Designing a nanobody against a Bacteroidota anti-sigma factor antagonist

The nanobody covers a mostly helical surface of its target, an anti-sigma factor antagonist from Bacteroidota. Leucines and a phenylalanine form a hydrophobic patch there, bordered by a serine, an arginine and a loop histidine. Nothing here is measured: the structures and all effects on binding are computed predictions.

Target sequence: MINTEKRGRIEIVSLTESKLNALTAETFREEVTLLFSENNSRVIINLTGVDYIDSTGFGALLSLLRVAKNNYGMLKLCSPEEPVKKIFSTLHLDSIFEIYSNLDECLKSFS

Starting nanobody: QVQLQESGGGLVQAGGSLRLSCAASGNVSGIEYTGWYRQAPGKEREFVAAILRDGLTLYADSVKGRFTISRDNAKNTVYLQMNSLKPEDTAVYYCASDFGEYWGQGTQVTVSS

Here is the predicted structure of the unmutated complex.
């Protein structure tokens, strides 16, 4: 479901699917949750190539944000495609999630 | 499918209060997000408040401290208590669920000065 890349202390997560929906969201949530097994984990979800997120997908992202906070870690998002970016803004979820235009800006936010 | 019905709008003087209700029916299990939005004439729809399934609440800065969102799970109803109303709160208020998948028809709130 995901590919991971480590840069220093930061885990960078990419989806292998273009959609975060009822078929993919639970597996995605389970796999990313494992990255918070230790306290103070730093995780970036790179949304490049994700063109659709439904209510189940947003629920998974919110669950992961709660996991990160409970483990004193950080969850940040980057590179949302325009349809997804608009929905985050409309739902005011961009006030909860830290969302960056691209991976480089997201990485710099940890400095 | 989820159906949403707003109620509680009306005309109120500045400084007054109203309570809006959003009753949900249909396949209401699994609703993760219920939000209130508003749209004044000639303006874009804007976020007001939301409540998540786990009880987390979100507010726009313009309404913090004046508005309170709450939920009655037994009635599948979300409430927006609006206190210290200002003329700039005048708008049609919409309830939305499941991250904007379902919307109600809206209820008018008019705050006179």

Numbering runs sequentially along each chain, without an antibody scheme. Every edit is in the binder, and each step is compared with the baseline, the best design so far.

At the start, the binder's CDR1 supplies E32 and Y33, its CDR2 supplies L52, D54 and L58, and its CDR3 supplies F99. From the framework, Y37 hydrogen-bonds to the backbone of target T90, and F47 rests against target H92.

Step 1 edits CDR3, with F to V at position 99 and G to M at position 100. F99 lies against target S55, F58, L62, L91 and L93, while G100 only grazes L91. Is this variant expected to keep, gain or lose binding?

Result: Likely to keep it, so the baseline stays. V99 touches target D54, S55, F58 and I87 but no longer the leucines, and M100 meets T90 and L91. The methionine may make up for the lost ring, though the paired edits cannot be separated.

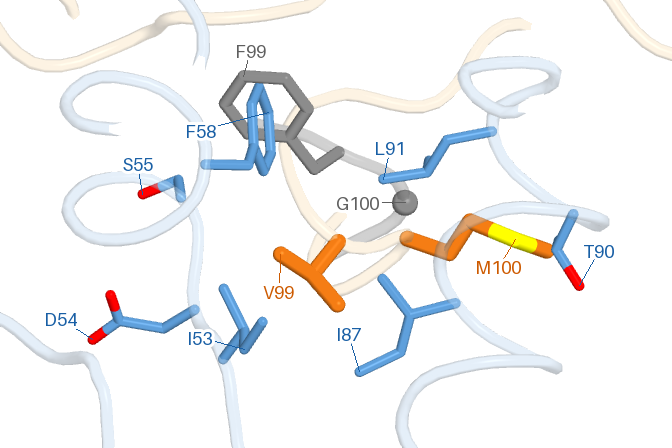
F to V at position 99 and G to M at position 100 near target F58, I87 and L91, with old side chains gray, new ones orange and target residues blue. Throughout, dashed lines are the polar contacts of just the one model drawn; the text goes by what most predictions agree on, which may be fewer bonds.

Step 2 is D to A at position 98, where the CDR3 aspartate lightly brushes target S55. Is the prediction a gain, a loss or a wash?

Result: A loss, and the baseline stays. The variant cannot be placed reliably on the target. So faint a contact does not explain this, but the aspartate may help shape the loop.

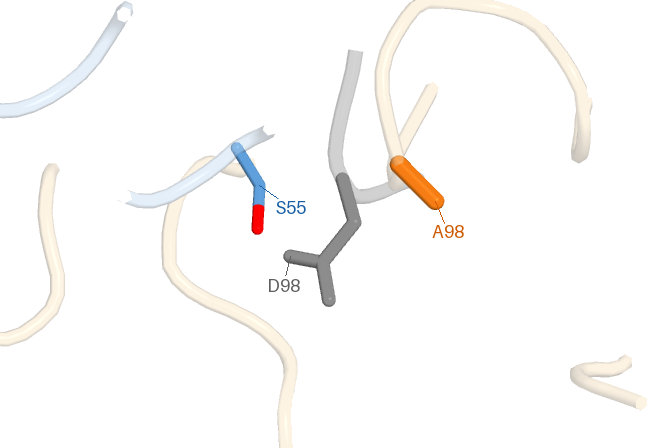
D to A at position 98, with target S55.

Step 3 is L to Y at position 52, a CDR2 residue resting on target L62. What is the predicted effect on binding?

Result: Strongly negative, with no dependable binding pose. A long, rigid ring with a polar tip may fit poorly where leucine meets leucine. The edit is dropped.

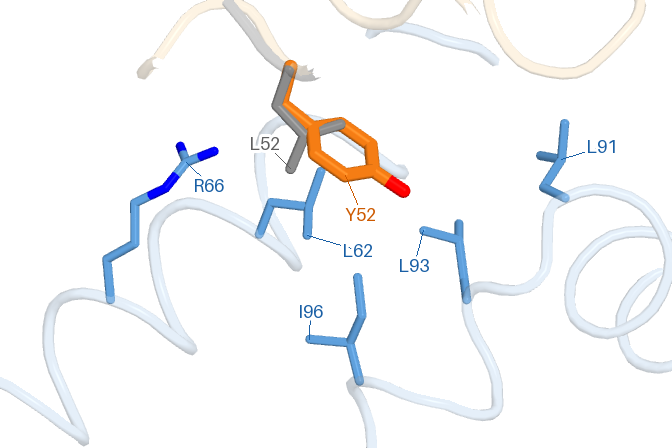
L to Y at position 52, laid onto the earlier design's pose, with target L62, R66 and I96.

Step 4 is F to M at position 99, replacing the ring that spans target F58 and the neighboring leucines. Would the variant be preferred over the baseline?

Result: No, the baseline is predicted to bind far better. The variant's position on the target is uncertain. Methionine is hydrophobic too, but its thin, flexible chain probably covers the patch less well than a flat ring.

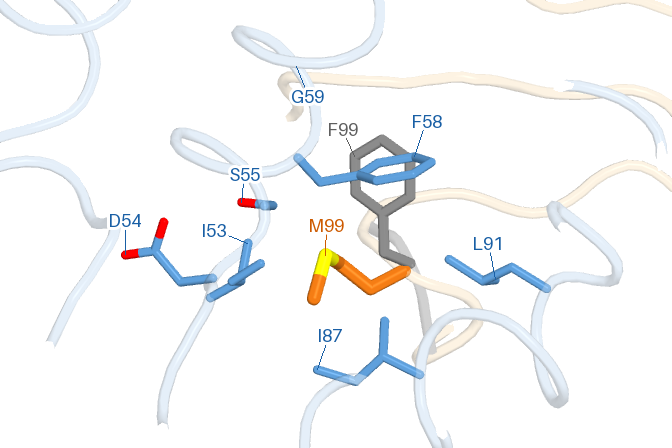
F to M at position 99, with target S55, F58 and L91.

Step 5 is L to P at position 52, the contact with target L62. Does it improve predicted binding?

Result: No, it makes it far worse, and L52 stays. No convincing complex emerges. Proline has less reach and restricts the backbone, so it may both give up the contact and distort CDR2.

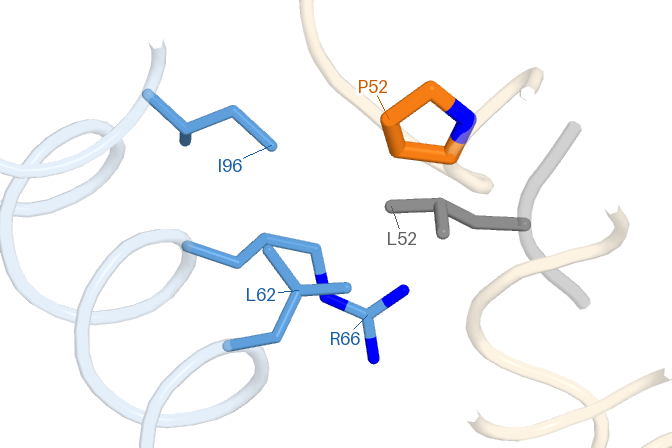
L to P at position 52, with target L62, R66 and I96.

Step 6 is Y to N at position 33 in CDR1. The tyrosine leans on target L91 and hydrogen-bonds to its backbone. Is binding expected to hold, rise or fall?

Result: Likely to fall sharply, so Y33 stays. The variant has no trustworthy pose. Asparagine can form hydrogen bonds, but it is probably too short to make this one, and it has no ring to cover the leucine.

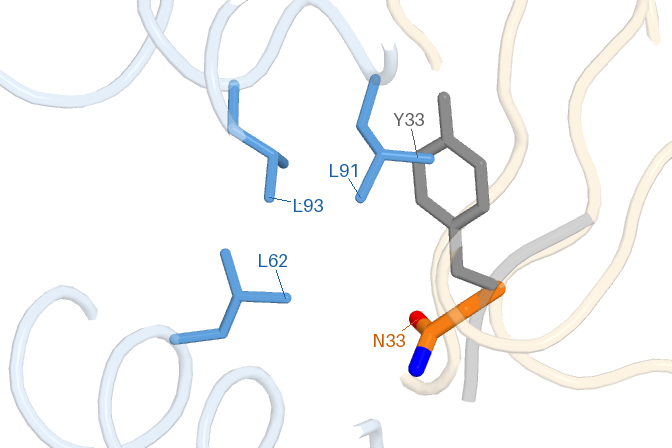
Y to N at position 33, laid onto the earlier design's pose, with target L62, L91 and L93.

Step 7 is G to L at position 100, where the glycine scarcely reaches target L91. Is this a predicted gain, loss or wash?

Result: A large gain, and the variant becomes the baseline. L100 sits against target L91. Elsewhere, binder L58 now meets target H92, and the backbone of binder Y59 hydrogen-bonds to that histidine. The leucine probably covers exposed hydrophobic surface, and replacing glycine may also steady CDR3.

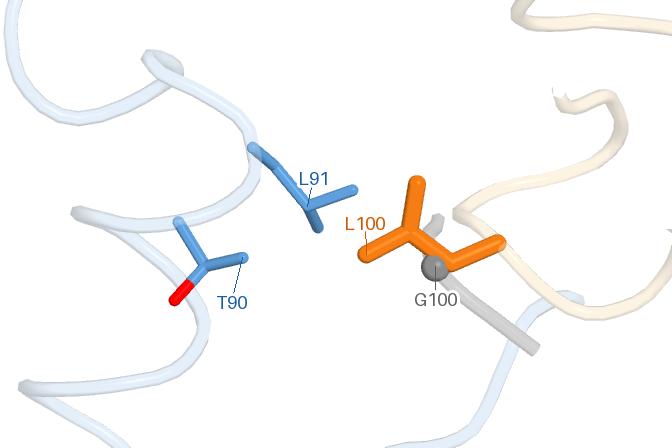
G to L at position 100, with target T90 and L91.

Step 8 tries F to M at position 99 with L100 now beside it. The phenylalanine still touches target S55, F58, L62, L91 and L93. What is the modelled effect on binding?

Result: Negative, and F99 stays. M99 keeps target S55, F58 and L91 and adds D54 and I87, but leaves L62 and L93. Binder E32 picks up target S55, while binder Y59 loses its bond to target H92. The new contacts apparently do not repay the ring's coverage of the leucines.

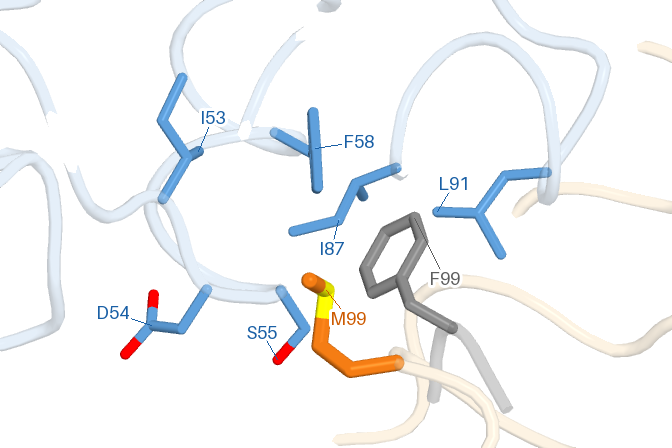
F to M at position 99, with the old binder laid onto the new pose, near target F58, I87 and L91.

Step 9 is F to R at position 99, the ring on the target's hydrophobic patch. Would the variant be favored over the baseline?

Result: No, the baseline is expected to bind far better. The variant finds no reliable placement. Burying a charge among nonpolar side chains is costly, which is a likely reason.

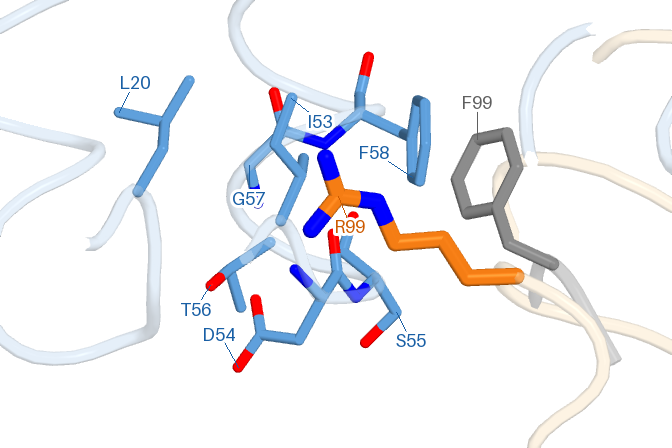
F to R at position 99, laid onto the earlier design's pose, with target D54, S55 and F58.

Step 10 is E to L at position 32 in CDR1. The glutamate lies against target L62 and forms a salt bridge with R66. Does the edit improve computed binding?

Result: No, it makes it worse, and E32 stays. L32 only skims target S55 and G59. Leucine cannot pair with the arginine and does not keep the L62 contact either, so this edge of the site seems to favor an acid.

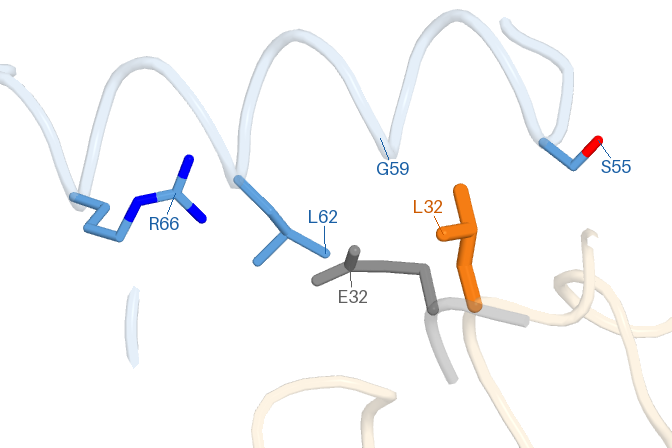
E to L at position 32, with target S55, G59, L62 and R66.

Step 11 combines V to T at position 28 in CDR1 with T to L at position 57 in CDR2. Neither original residue touches the target consistently. Is the variant expected to keep, gain or lose binding?

Result: Likely to gain, and both edits enter the baseline. The new residues make no lasting target contact either, but binder Y33 now reaches target L93 and binder Y37 settles against target T90. The effect seems indirect, perhaps through loop shape, and cannot be assigned to either edit.

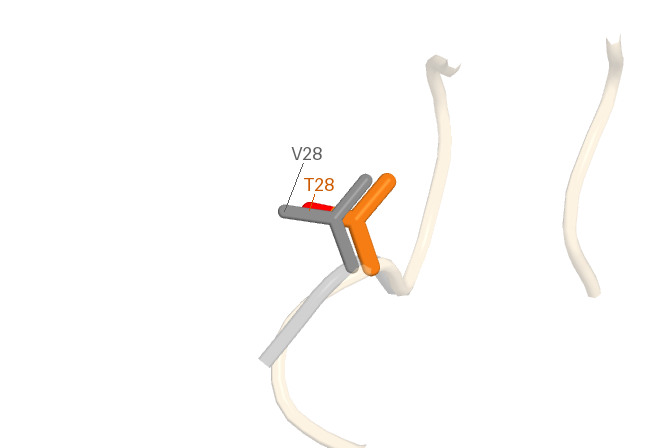
V to T at position 28, with no target residue close enough to draw.

Step 12 combines R to D at position 53 in CDR2 with F to I at position 99. R53 just grazes target R66, and F99 now covers target G59 along with its earlier partners. Is the prediction a gain, a loss or a wash?

Result: A large loss, and both edits are dropped. Binder D53 has no stable contact, and I99 touches only target D54 and F58. Binder E32 loses target L62 and the R66 salt bridge, and binder Y33 loses target L93. Removing the ring plausibly loosens the interface, but the new charge at position 53 may share the blame.

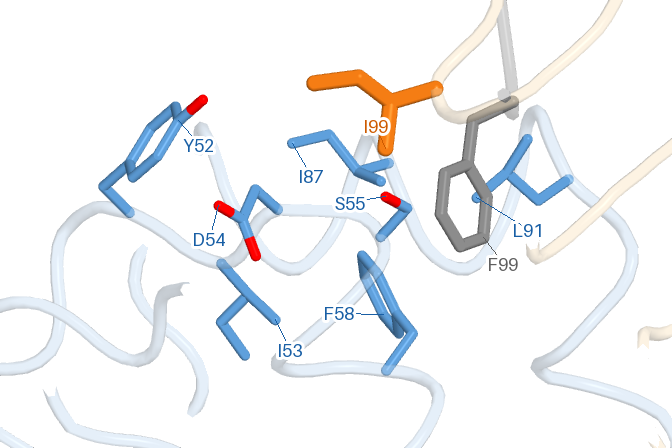
F to I at position 99, with the old binder laid onto the new pose, near target D54, F58 and I87.

Step 13 is L to Y at position 100, where the leucine now rests on target T90 and L91. What is the predicted effect on binding?

Result: Negative, so L100 stays. Y100 hydrogen-bonds to the backbone of target I53 and lies against F58, I87 and L91, but binder Y37 loses its bond to the backbone of target T90. The larger ring may nudge the binder out of position, costing more than its new contacts bring.

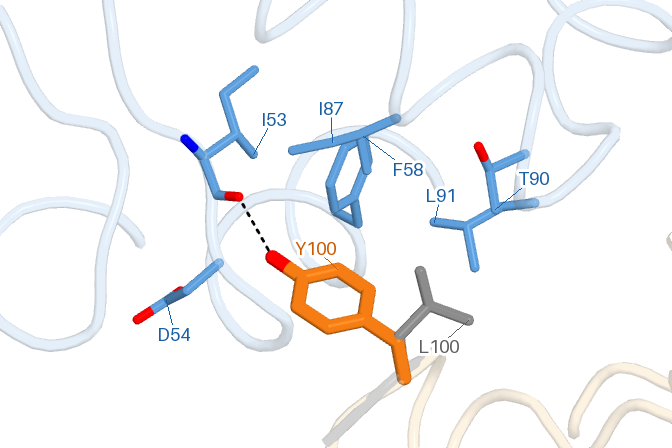
L to Y at position 100, with target I53, F58, I87 and L91.

Step 14 is D to T at position 98, the aspartate in slight contact with target S55. Would this variant be preferred over the baseline?

Result: No, the baseline is predicted to bind far better. T98 brushes target S55 just as lightly, yet binder E32, Y33 and F99 lose target L62, L93 and G59, respectively. Together with the alanine result, this suggests that the aspartate supports the arrangement of the surrounding loops.

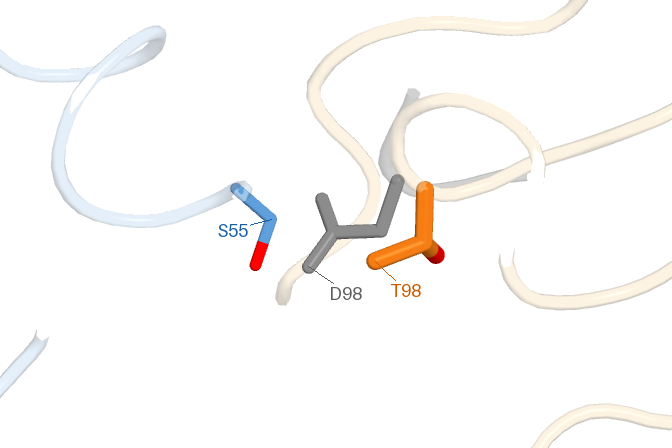
D to T at position 98, with target S55.

Step 15 is E to R at position 101, a CDR3 residue that hydrogen-bonds to target S55. Does it improve predicted binding?

Result: Yes, and the variant becomes the baseline. R101 keeps the bond, and binder D98 now also hydrogen-bonds to target S55. A positive charge may sit more comfortably near target D54 and binder D98, although no salt bridge to the target appears here.

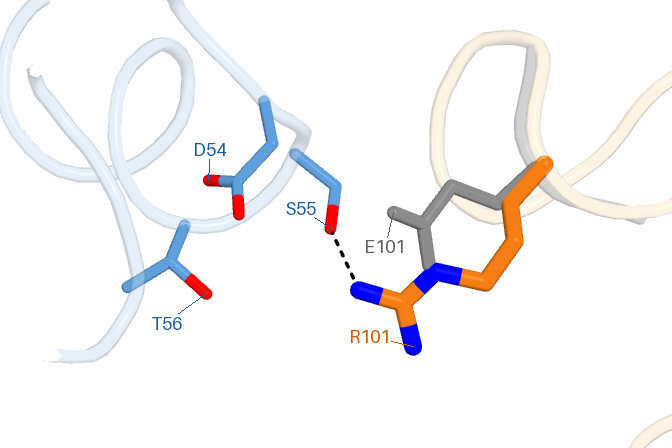
E to R at position 101, with target D54, S55 and T56.

Step 16 is Y to F at position 59 in CDR2, whose backbone hydrogen-bonds to target H92. Is binding expected to hold, rise or fall?

Result: Likely to hold, and the baseline is unchanged. F59 makes the same bond. Because that contact uses the main chain, the tyrosine's hydroxyl is probably dispensable.

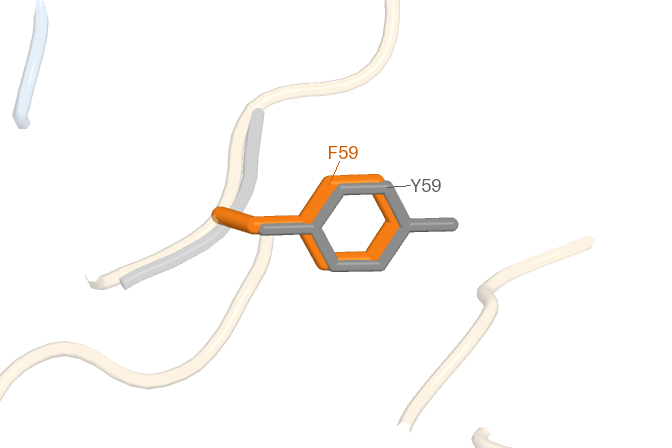
Y to F at position 59, with no target residue close enough to draw.

Step 17 is T to S at position 34, a CDR1 residue with no persistent target contact. Is this a predicted gain, loss or wash?

Result: A wash, so T34 stays. S34 also stays off the target. Binder R101 loses its bond to target S55 at no clear cost, suggesting that this bond alone contributes little.

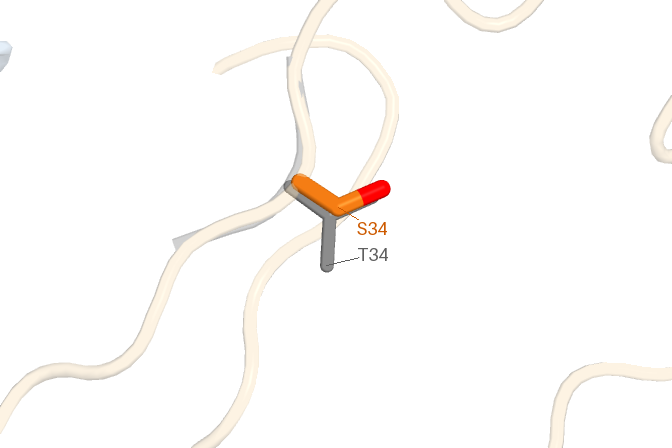
T to S at position 34, with no target residue close enough to draw.

Step 18 is L to F at position 52, the leucine against target L62. What is the computed effect on binding?

Result: Negative, and L52 stays. F52 keeps target L62 and adds L93 and I96, but binder Y59 loses its backbone bond to target H92. The ring may displace CDR2. With tyrosine and proline also faring poorly, size and shape seem to matter here.

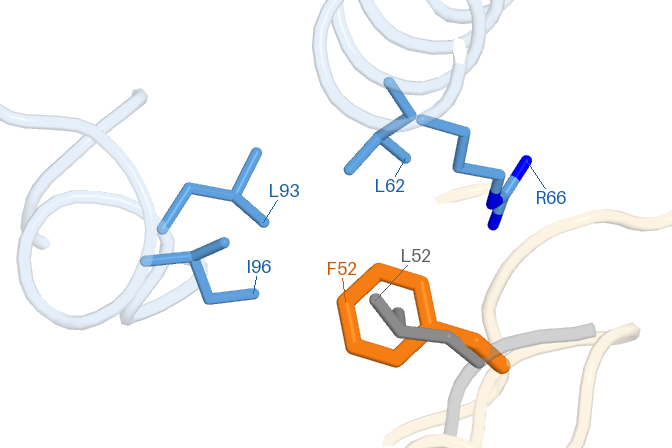
L to F at position 52, with target L62, R66, L93 and I96.

The best design overall comes from step 15. It carries V to T at position 28, T to L at position 57, G to L at position 100 and E to R at position 101. It is predicted to bind far better than the start, with a confidently modelled interface.

Final nanobody: QVQLQESGGGLVQAGGSLRLSCAASGNTSGIEYTGWYRQAPGKEREFVAAILRDGLLLYADSVKGRFTISRDNAKNTVYLQMNSLKPEDTAVYYCASDFLRYWGQGTQVTVSS

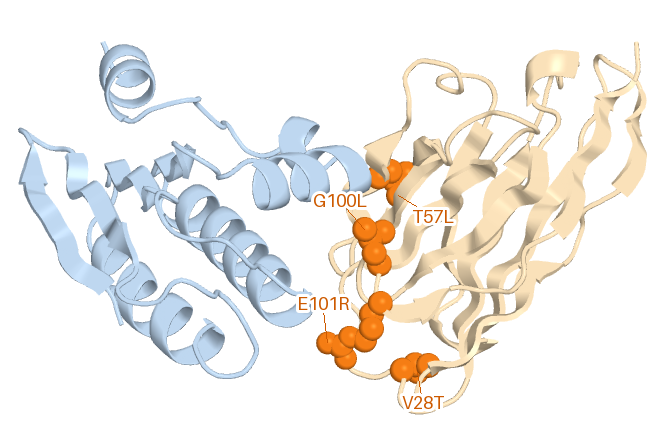
The whole final complex, with the target pale blue, the binder pale orange and the side chains that differ from the start as orange spheres.

What does this target want from a binder? The predictions favor a hydrophobic center, with phenylalanine at binder position 99 across target F58, L62, L91 and L93. Around it they favor leucine at 100 on target T90 and L91, leucine at 52 on target L62, and tyrosine at 33, which both covers target L91 and bonds to its backbone.

At the rim, they favor glutamate at binder position 32 facing target R66, and aspartate at 98 with arginine at 101 beside target S55. Binder D54, Y37 and F47 also hold the target, at R66, T90 and H92 respectively, but no step tests them. Position 59 contributes its backbone and accepts either tyrosine or phenylalanine.

The predictions argue against methionine or a positive charge at binder position 99, a small polar residue at 33, proline at 52, and removing the acids at 32 or 98. They also disfavor the larger rings tried at 52 and 100, where added contacts can come at the expense of hydrogen bonds to the target's T90 to H92 stretch.